# Fitting an antibody to a Brassica pectinesterase inhibitor

A phenylalanine sits on one helix of our target, a pectinesterase inhibitor domain-containing protein from Brassica. Around it, helical surfaces and a polar loop form the site for an antibody Fv. All structures and outcomes here come from computational prediction, and real binding may differ.

Target sequence: MALAISQAEKTAVFVDETAKKDPTLKASFTECHKAYLAVVADLKSANVKLKLSPDTAHYDVRASNDKIRRVAELVGTNSDTASTTLKEMTMQMEKLLDLAAGAADAVDDDDENIHRRV

Starting antibody: VH: QVQLVQSGGEVKKPGASVKVSCKASGYTDTLDYISWVRQAPGQGLEWMGWILAFVEFTKYAQKVQGRVSMTIDTHTSTANMELRSLRSDDTAVYYCAKTPVISSGGQTDQGLLVWGQGTTVTVSS VL: DVVMTQSPLSLPVTLGQPASISCRSSQSLLNSNGDNLLSWFQQRPGQSPRRLIYKASNRASGVPDRFSGSGSGTDFTLKISRVEAEDVGVYYCMQNLELPYTFGGGTKVEIK

Folding the sequences together gives this model.
């Protein structure tokens, strides 16, 4: 969980700085920044909830996936360096969210549902 | 104007590690990449990977994945590349090169803009 | 990975004559803005590479106007209108559309 939060925070900083420095990317990267700030909030909430309410932690991690998919849509087929960087950061983020969701499922899961979390 | 100054040449035995340094003058922008490119004797150029300075985001070429680590010290404006488990076919000149993330006038990508002088690494039995 | 293929491998030229180097990519290098993300580099003997051309056709600062780049999509050309002695070296194309960045195999230009 801490690694996923750290990665989302770094990505939010990168996206915000890019939006400020590049007028042609400002609109898309401003929306990506909002999405990553929401991911940070979701993951911080999930991290608190893992010990108190594991089923609600699982929901917060899953909700972050939708925000990550929106980032992928916003950058689209862009192939400039900043968009390529954001795509790579977002792919790494998806892997960390899958690991975080697997951990939340393991805490809250029963044996019959273990194969569904991929 | 940015200049990249690399550490001196090294001779290593197979199985050892090497660390090549690349110091940037005027390196203060958090949006710059440092790429590493190598050139075996009499051969072409091979991109090894890059690091984004301020977030330590890295991407490595698959051929060196698992053996390479790239780091940057923003206090000293120094990028480092470590290659482990050296083999004789790692003998090469190793270059650092700067890639801007943001181009003047927006959408302009300029690739490997500034190159260091190169560092010769010789791996011999 | 995007494969970059250069031809010829070796290019002996007479001083004052034109030279032409071809580079082909395994996929289109056009980005979403219509720019071709291809660079040309010159490596003189014993030196590090230096940038000549970016985005297929733009000369880098300080590059003589005898160097020109052209092409689009998958086929690109570097031309030297009149070869000078200082133009001896190896020339590389590179794509910077996607990671990993990949280079052509190089073209060695020599004075014959």

Numbering is sequential along each chain, with no antibody scheme applied. Each mutant is built on the current lead, initially the starting design, and compared with it.

## 1. What do proline and positive charges do?

The heavy chain gets lysine in place of Tyr33, proline in place of Leu52 and arginine in place of Gly106; the light chain gets lysine in place of Leu99.

Result: a large predicted loss. No reliable pose emerges. Tyr33 hydrogen-bonds to target Thr85 and Leu52 rests on target Phe14, so either replacement could matter, as could the other mutations.

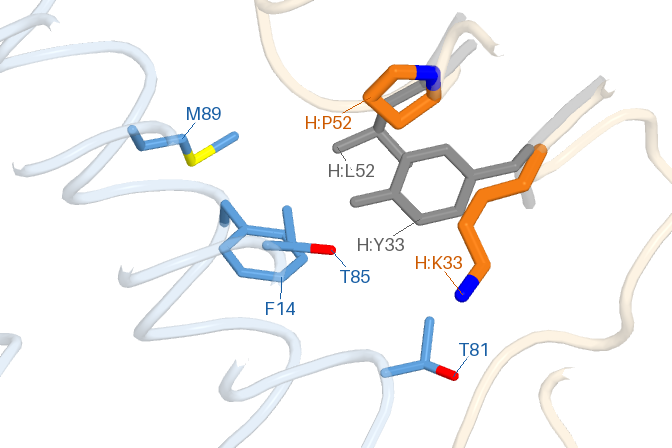
Heavy-chain Lys33 and Pro52 (orange) are overlaid on the earlier pose, with the old side chains in gray and target Phe14, Thr81, Thr85 and Met89 in blue. Only one of the repeated predictions is pictured each time, with dashes for its possible hydrogen bonds; the text goes by what most predictions agree on, which may be fewer bonds.

## 2. How does threonine fare in CDR-H2?

This mutant has threonine in place of heavy-chain Leu52 and Phe57, serine in place of heavy-chain Gly106, and methionine in place of light-chain Leu97.

Result: it ranks far lower. Its placement is uncertain. In the lead, Phe57 lies across target Thr85, Glu88, Met89 and Gln92, a span threonine probably cannot cover.

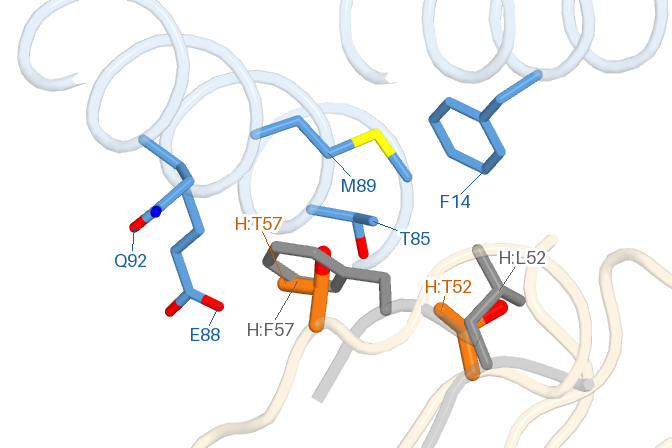
Heavy-chain Thr52 and Thr57 with target Phe14, Thr85, Glu88, Met89 and Gln92.

## 3. What if leucines turn polar?

We try aspartate in place of heavy-chain Leu52, glutamine in place of light-chain Leu37 and asparagine in place of light-chain Leu97.

Result: the combination is predicted to impair binding severely. No dependable pose remains. Burying a charge against target Phe14 is a plausible cause, though both light-chain positions near target Ser79 also change.

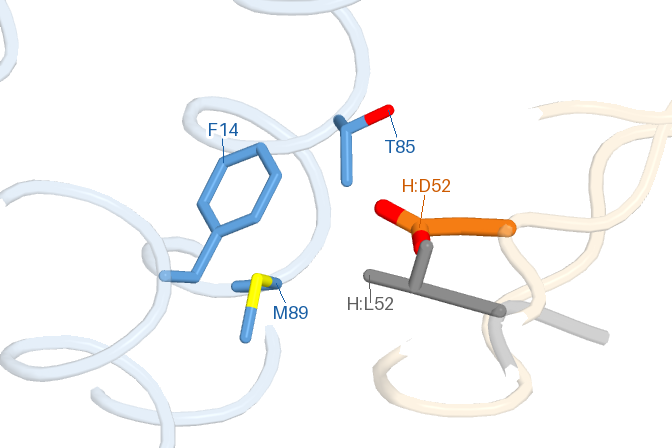
Heavy-chain Asp52 with target Phe14, Thr85 and Met89.

## 4. How do charges in CDR-H3 and CDR-L1 combine?

The heavy chain takes leucine in place of Phe57 and lysine in place of Val101; the light chain takes glutamate in place of Leu37 and histidine in place of Leu97.

Result: predicted binding drops sharply. The model cannot place this mutant confidently. Val101 nestles against target Phe14 and Ala82, a nonpolar spot that may reject lysine.

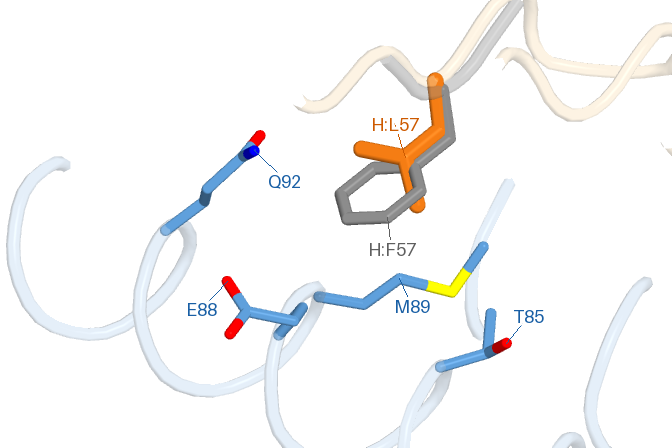
Heavy-chain Leu57 overlaid on the earlier pose, with target Thr85, Glu88, Met89 and Gln92.

## 5. What about glutamine in place of light-chain Leu97?

Result: the ranking is essentially unchanged, and the lead stays. Leucine touches target Ser79, while glutamine finds no stable partner, suggesting that this CDR-L3 contact is dispensable.

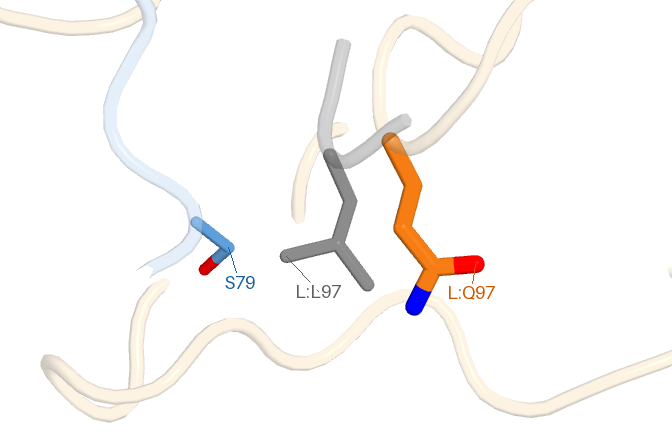
Light-chain Gln97 with target Ser79.

## 6. What does arginine in place of heavy-chain Phe57 do?

Result: this mutation alone is predicted to diminish binding greatly. No credible pose survives. Arginine could in principle pair with target Glu88, but the patch around target Met89 seems to prefer a flat, nonpolar ring.

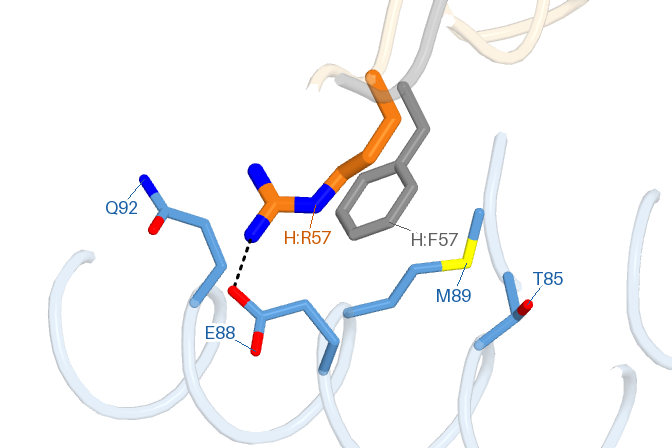
Heavy-chain Arg57 with target Thr85, Glu88, Met89 and Gln92.

## 7. What if the aromatic rings are redistributed?

The heavy chain receives glutamine in place of Tyr33, serine in place of Phe57 and tyrosine in place of Pro100.

Result: another large predicted loss. The pose is again unresolved. Removing Phe57 is a likely contributor, and tyrosine may crowd the spot where proline grazes target Thr81.

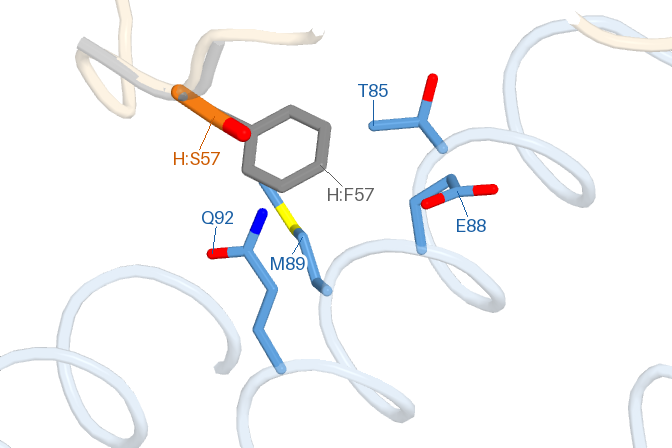
Heavy-chain Ser57 overlaid on the earlier pose, with target Thr85, Glu88, Met89 and Gln92.

## 8. What happens when CDR-H1, CDR-H2 and CDR-L1 change together?

The heavy chain has leucine in place of Tyr33 and serine in place of Phe54; the light chain has aspartate in place of Asn31 and tyrosine in place of Leu37.

Result: the set is predicted to improve binding and becomes the current lead. Leu33 gives up the hydrogen bond to target Thr85, and Ser54 the packing on target Val13. Asp31 keeps contact with target Ser79, which the larger Tyr37 now presses against.

Elsewhere, heavy-chain Leu52 reaches target Met89, and light-chain Ser32 bonds to target Thr77. A closer fit may explain the gain, but no mutation is isolated.

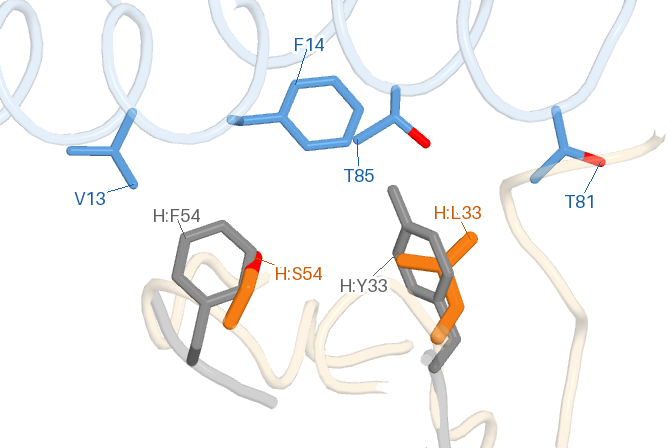
Heavy-chain Leu33 and Ser54 with target Val13, Phe14, Thr81 and Thr85.

## 9. How does lysine in place of light-chain Leu97 fare?

Result: a predicted gain, and the lead adopts it. Leucine now only brushes target Ser79, and lysine adds just a glancing contact with target Thr84. The benefit may be indirect: light-chain Asp31 bonds to the target's Ser79 backbone, light-chain Leu99 settles on target Thr84, and the heavy-chain Thr58 backbone bonds to target Gln92.

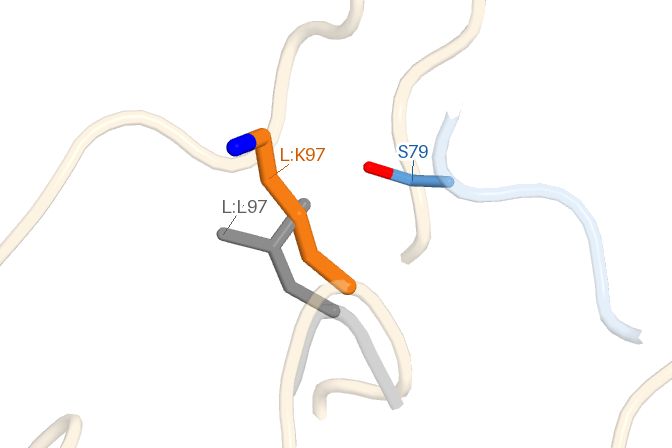
Light-chain Lys97 with target Ser79.

## 10. What do extra hydroxyls and an aspartate do?

The heavy chain gets tyrosine in place of Phe57, threonine in place of Lys59 and serine in place of Pro100; the light chain gets aspartate in place of Ser32.

Result: this mutant ranks much lower. The pose shifts. Tyr57 retains only target Met89, Thr59 cannot make lysine's salt bridge with target Glu88, and Asp32 loses the bond to target Asn78. Several anchors give way together, so blame cannot be assigned.

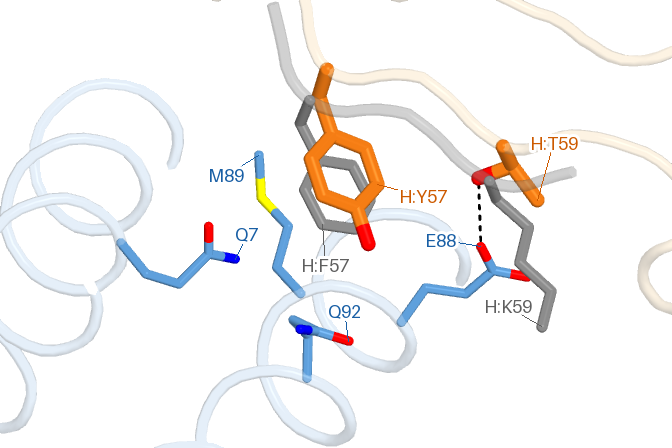
Heavy-chain Tyr57 and Thr59 with target Gln7, Glu88, Met89 and Gln92.

## 11. What about aspartate in place of light-chain Asn96?

Result: little predicted change, so it is not kept. Both side chains merely skim target Ser79. The bond from heavy-chain Thr58 to target Gln92 disappears at no evident cost.

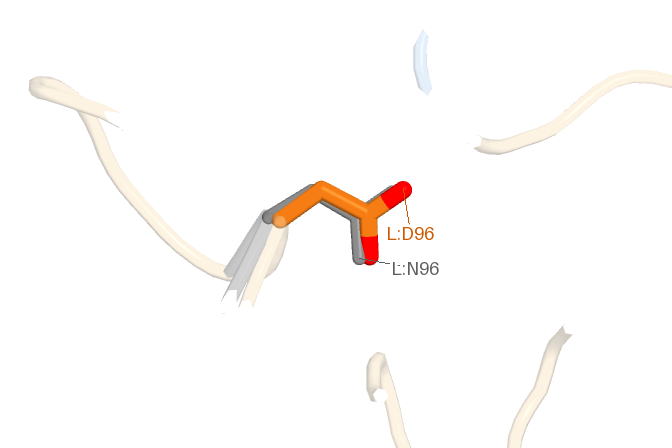
Light-chain Asp96, with no target residue near enough to draw.

## 12. What does serine in place of heavy-chain Asp109 do?

Result: it ranks about level, and the lead stands. Serine removes a negative charge beside target Asp80 and keeps a backbone hydrogen bond to target Thr81. It also loses packing and another bond there, perhaps offsetting the relief from repulsion.

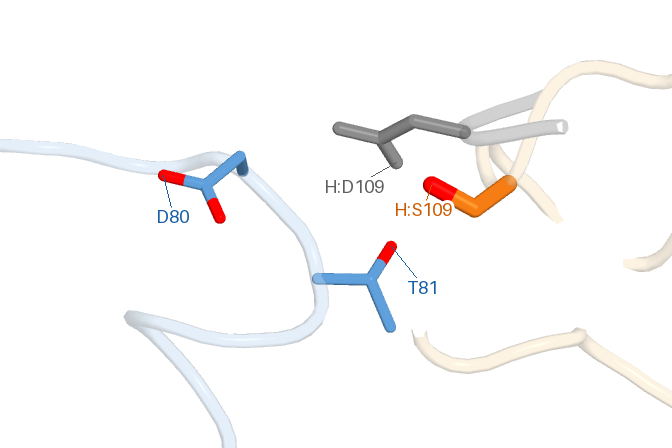
Heavy-chain Ser109 with target Asp80 and Thr81.

## 13. What if light-chain mutations accompany that serine?

We combine serine in place of heavy-chain Asp109, asparagine in place of light-chain Asp35 and phenylalanine in place of light-chain Leu99.

Result: the trio is predicted to boost binding and takes over as lead. Phe99 meets target Thr84 and Glu88 as leucine did, perhaps covering them better. Position 35 makes no lasting contact before or after, but neighboring Asn33 gains a bond to target Asn78. Serine alone was neutral, which points to the light-chain mutations or the combination.

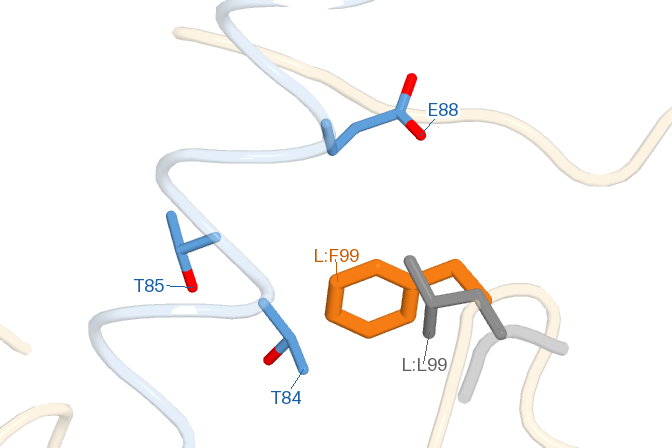
Light-chain Phe99 with target Thr84, Thr85 and Glu88.

## 14. What about glycine in place of heavy-chain Ser109?

Result: predicted binding holds steady, and serine stays. The backbone bond to target Thr81 fades to a light touch, suggesting that little depends on it.

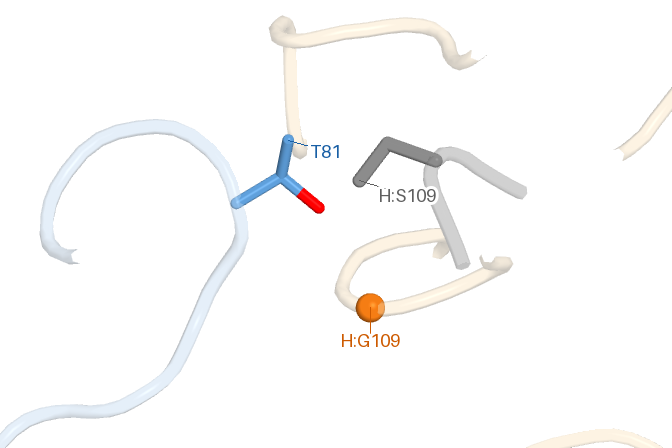
Heavy-chain Gly109 with target Thr81, the old binder overlaid on the new pose.

## 15. How do swaps in CDR-H1 and CDR-L3 combine?

This mutant has asparagine in place of heavy-chain Leu31, aspartate in place of light-chain Asn96 and leucine in place of light-chain Phe99.

Result: it ranks lower and is dropped. Leu31 packs against target Phe14, Glu17 and Thr18, whereas polar asparagine only grazes that helix. Asp96 was neutral earlier and Leu99 keeps the same partners, so lost nonpolar packing at position 31 or 99 is the likelier cause.

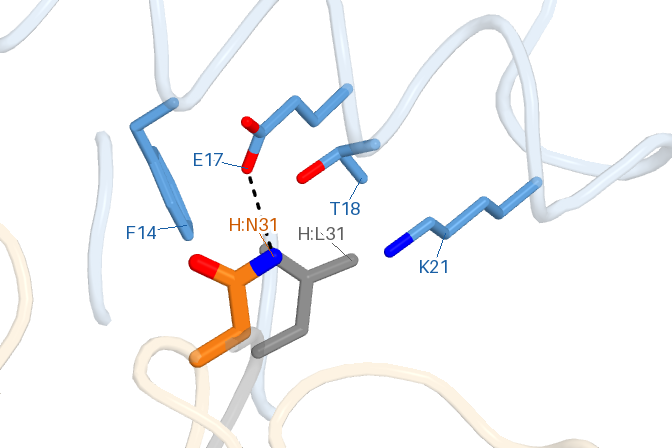
Heavy-chain Asn31 with target Phe14, Glu17, Thr18 and Lys21.

## What does this target want?

Mutant 13 is the best design, ranking far above the start with a confidently predicted interface. It carries heavy-chain Leu33, Ser54 and Ser109, and light-chain Asp31, Asn35, Tyr37, Lys97 and Phe99.

Final antibody: VH: QVQLVQSGGEVKKPGASVKVSCKASGYTDTLDLISWVRQAPGQGLEWMGWILASVEFTKYAQKVQGRVSMTIDTHTSTANMELRSLRSDDTAVYYCAKTPVISSGGQTSQGLLVWGQGTTVTVSS VL: DVVMTQSPLSLPVTLGQPASISCRSSQSLLDSNGNNYLSWFQQRPGQSPRRLIYKASNRASGVPDRFSGSGSGTDFTLKISRVEAEDVGVYYCMQNKEFPYTFGGGTKVEIK

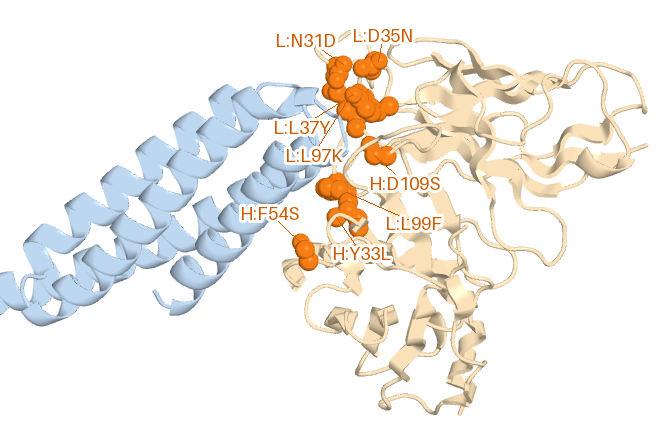
The final complex, with the target pale blue, the antibody pale orange and the mutated side chains as orange spheres.

The predictions favor nonpolar heavy-chain residues around target Phe14: Leu31, Leu52 and Val101. They also favor heavy-chain Phe57 against target Met89 and Gln92, with Lys59 paired to target Glu88.

On the light chain, they favor hydrogen-bonding side chains (Asp31, Ser32, Asn33 and Tyr37) along the target's Thr77 to Asp80 loop, lysine at position 97, and Phe99 over target Thr84. Light-chain position 96 and heavy-chain position 109 appear more forgiving.

The mutations to avoid are polar or charged replacements around target Phe14 and the loss of heavy-chain Phe57. Every mutant containing one ranks lower, although only arginine at position 57 is tested alone.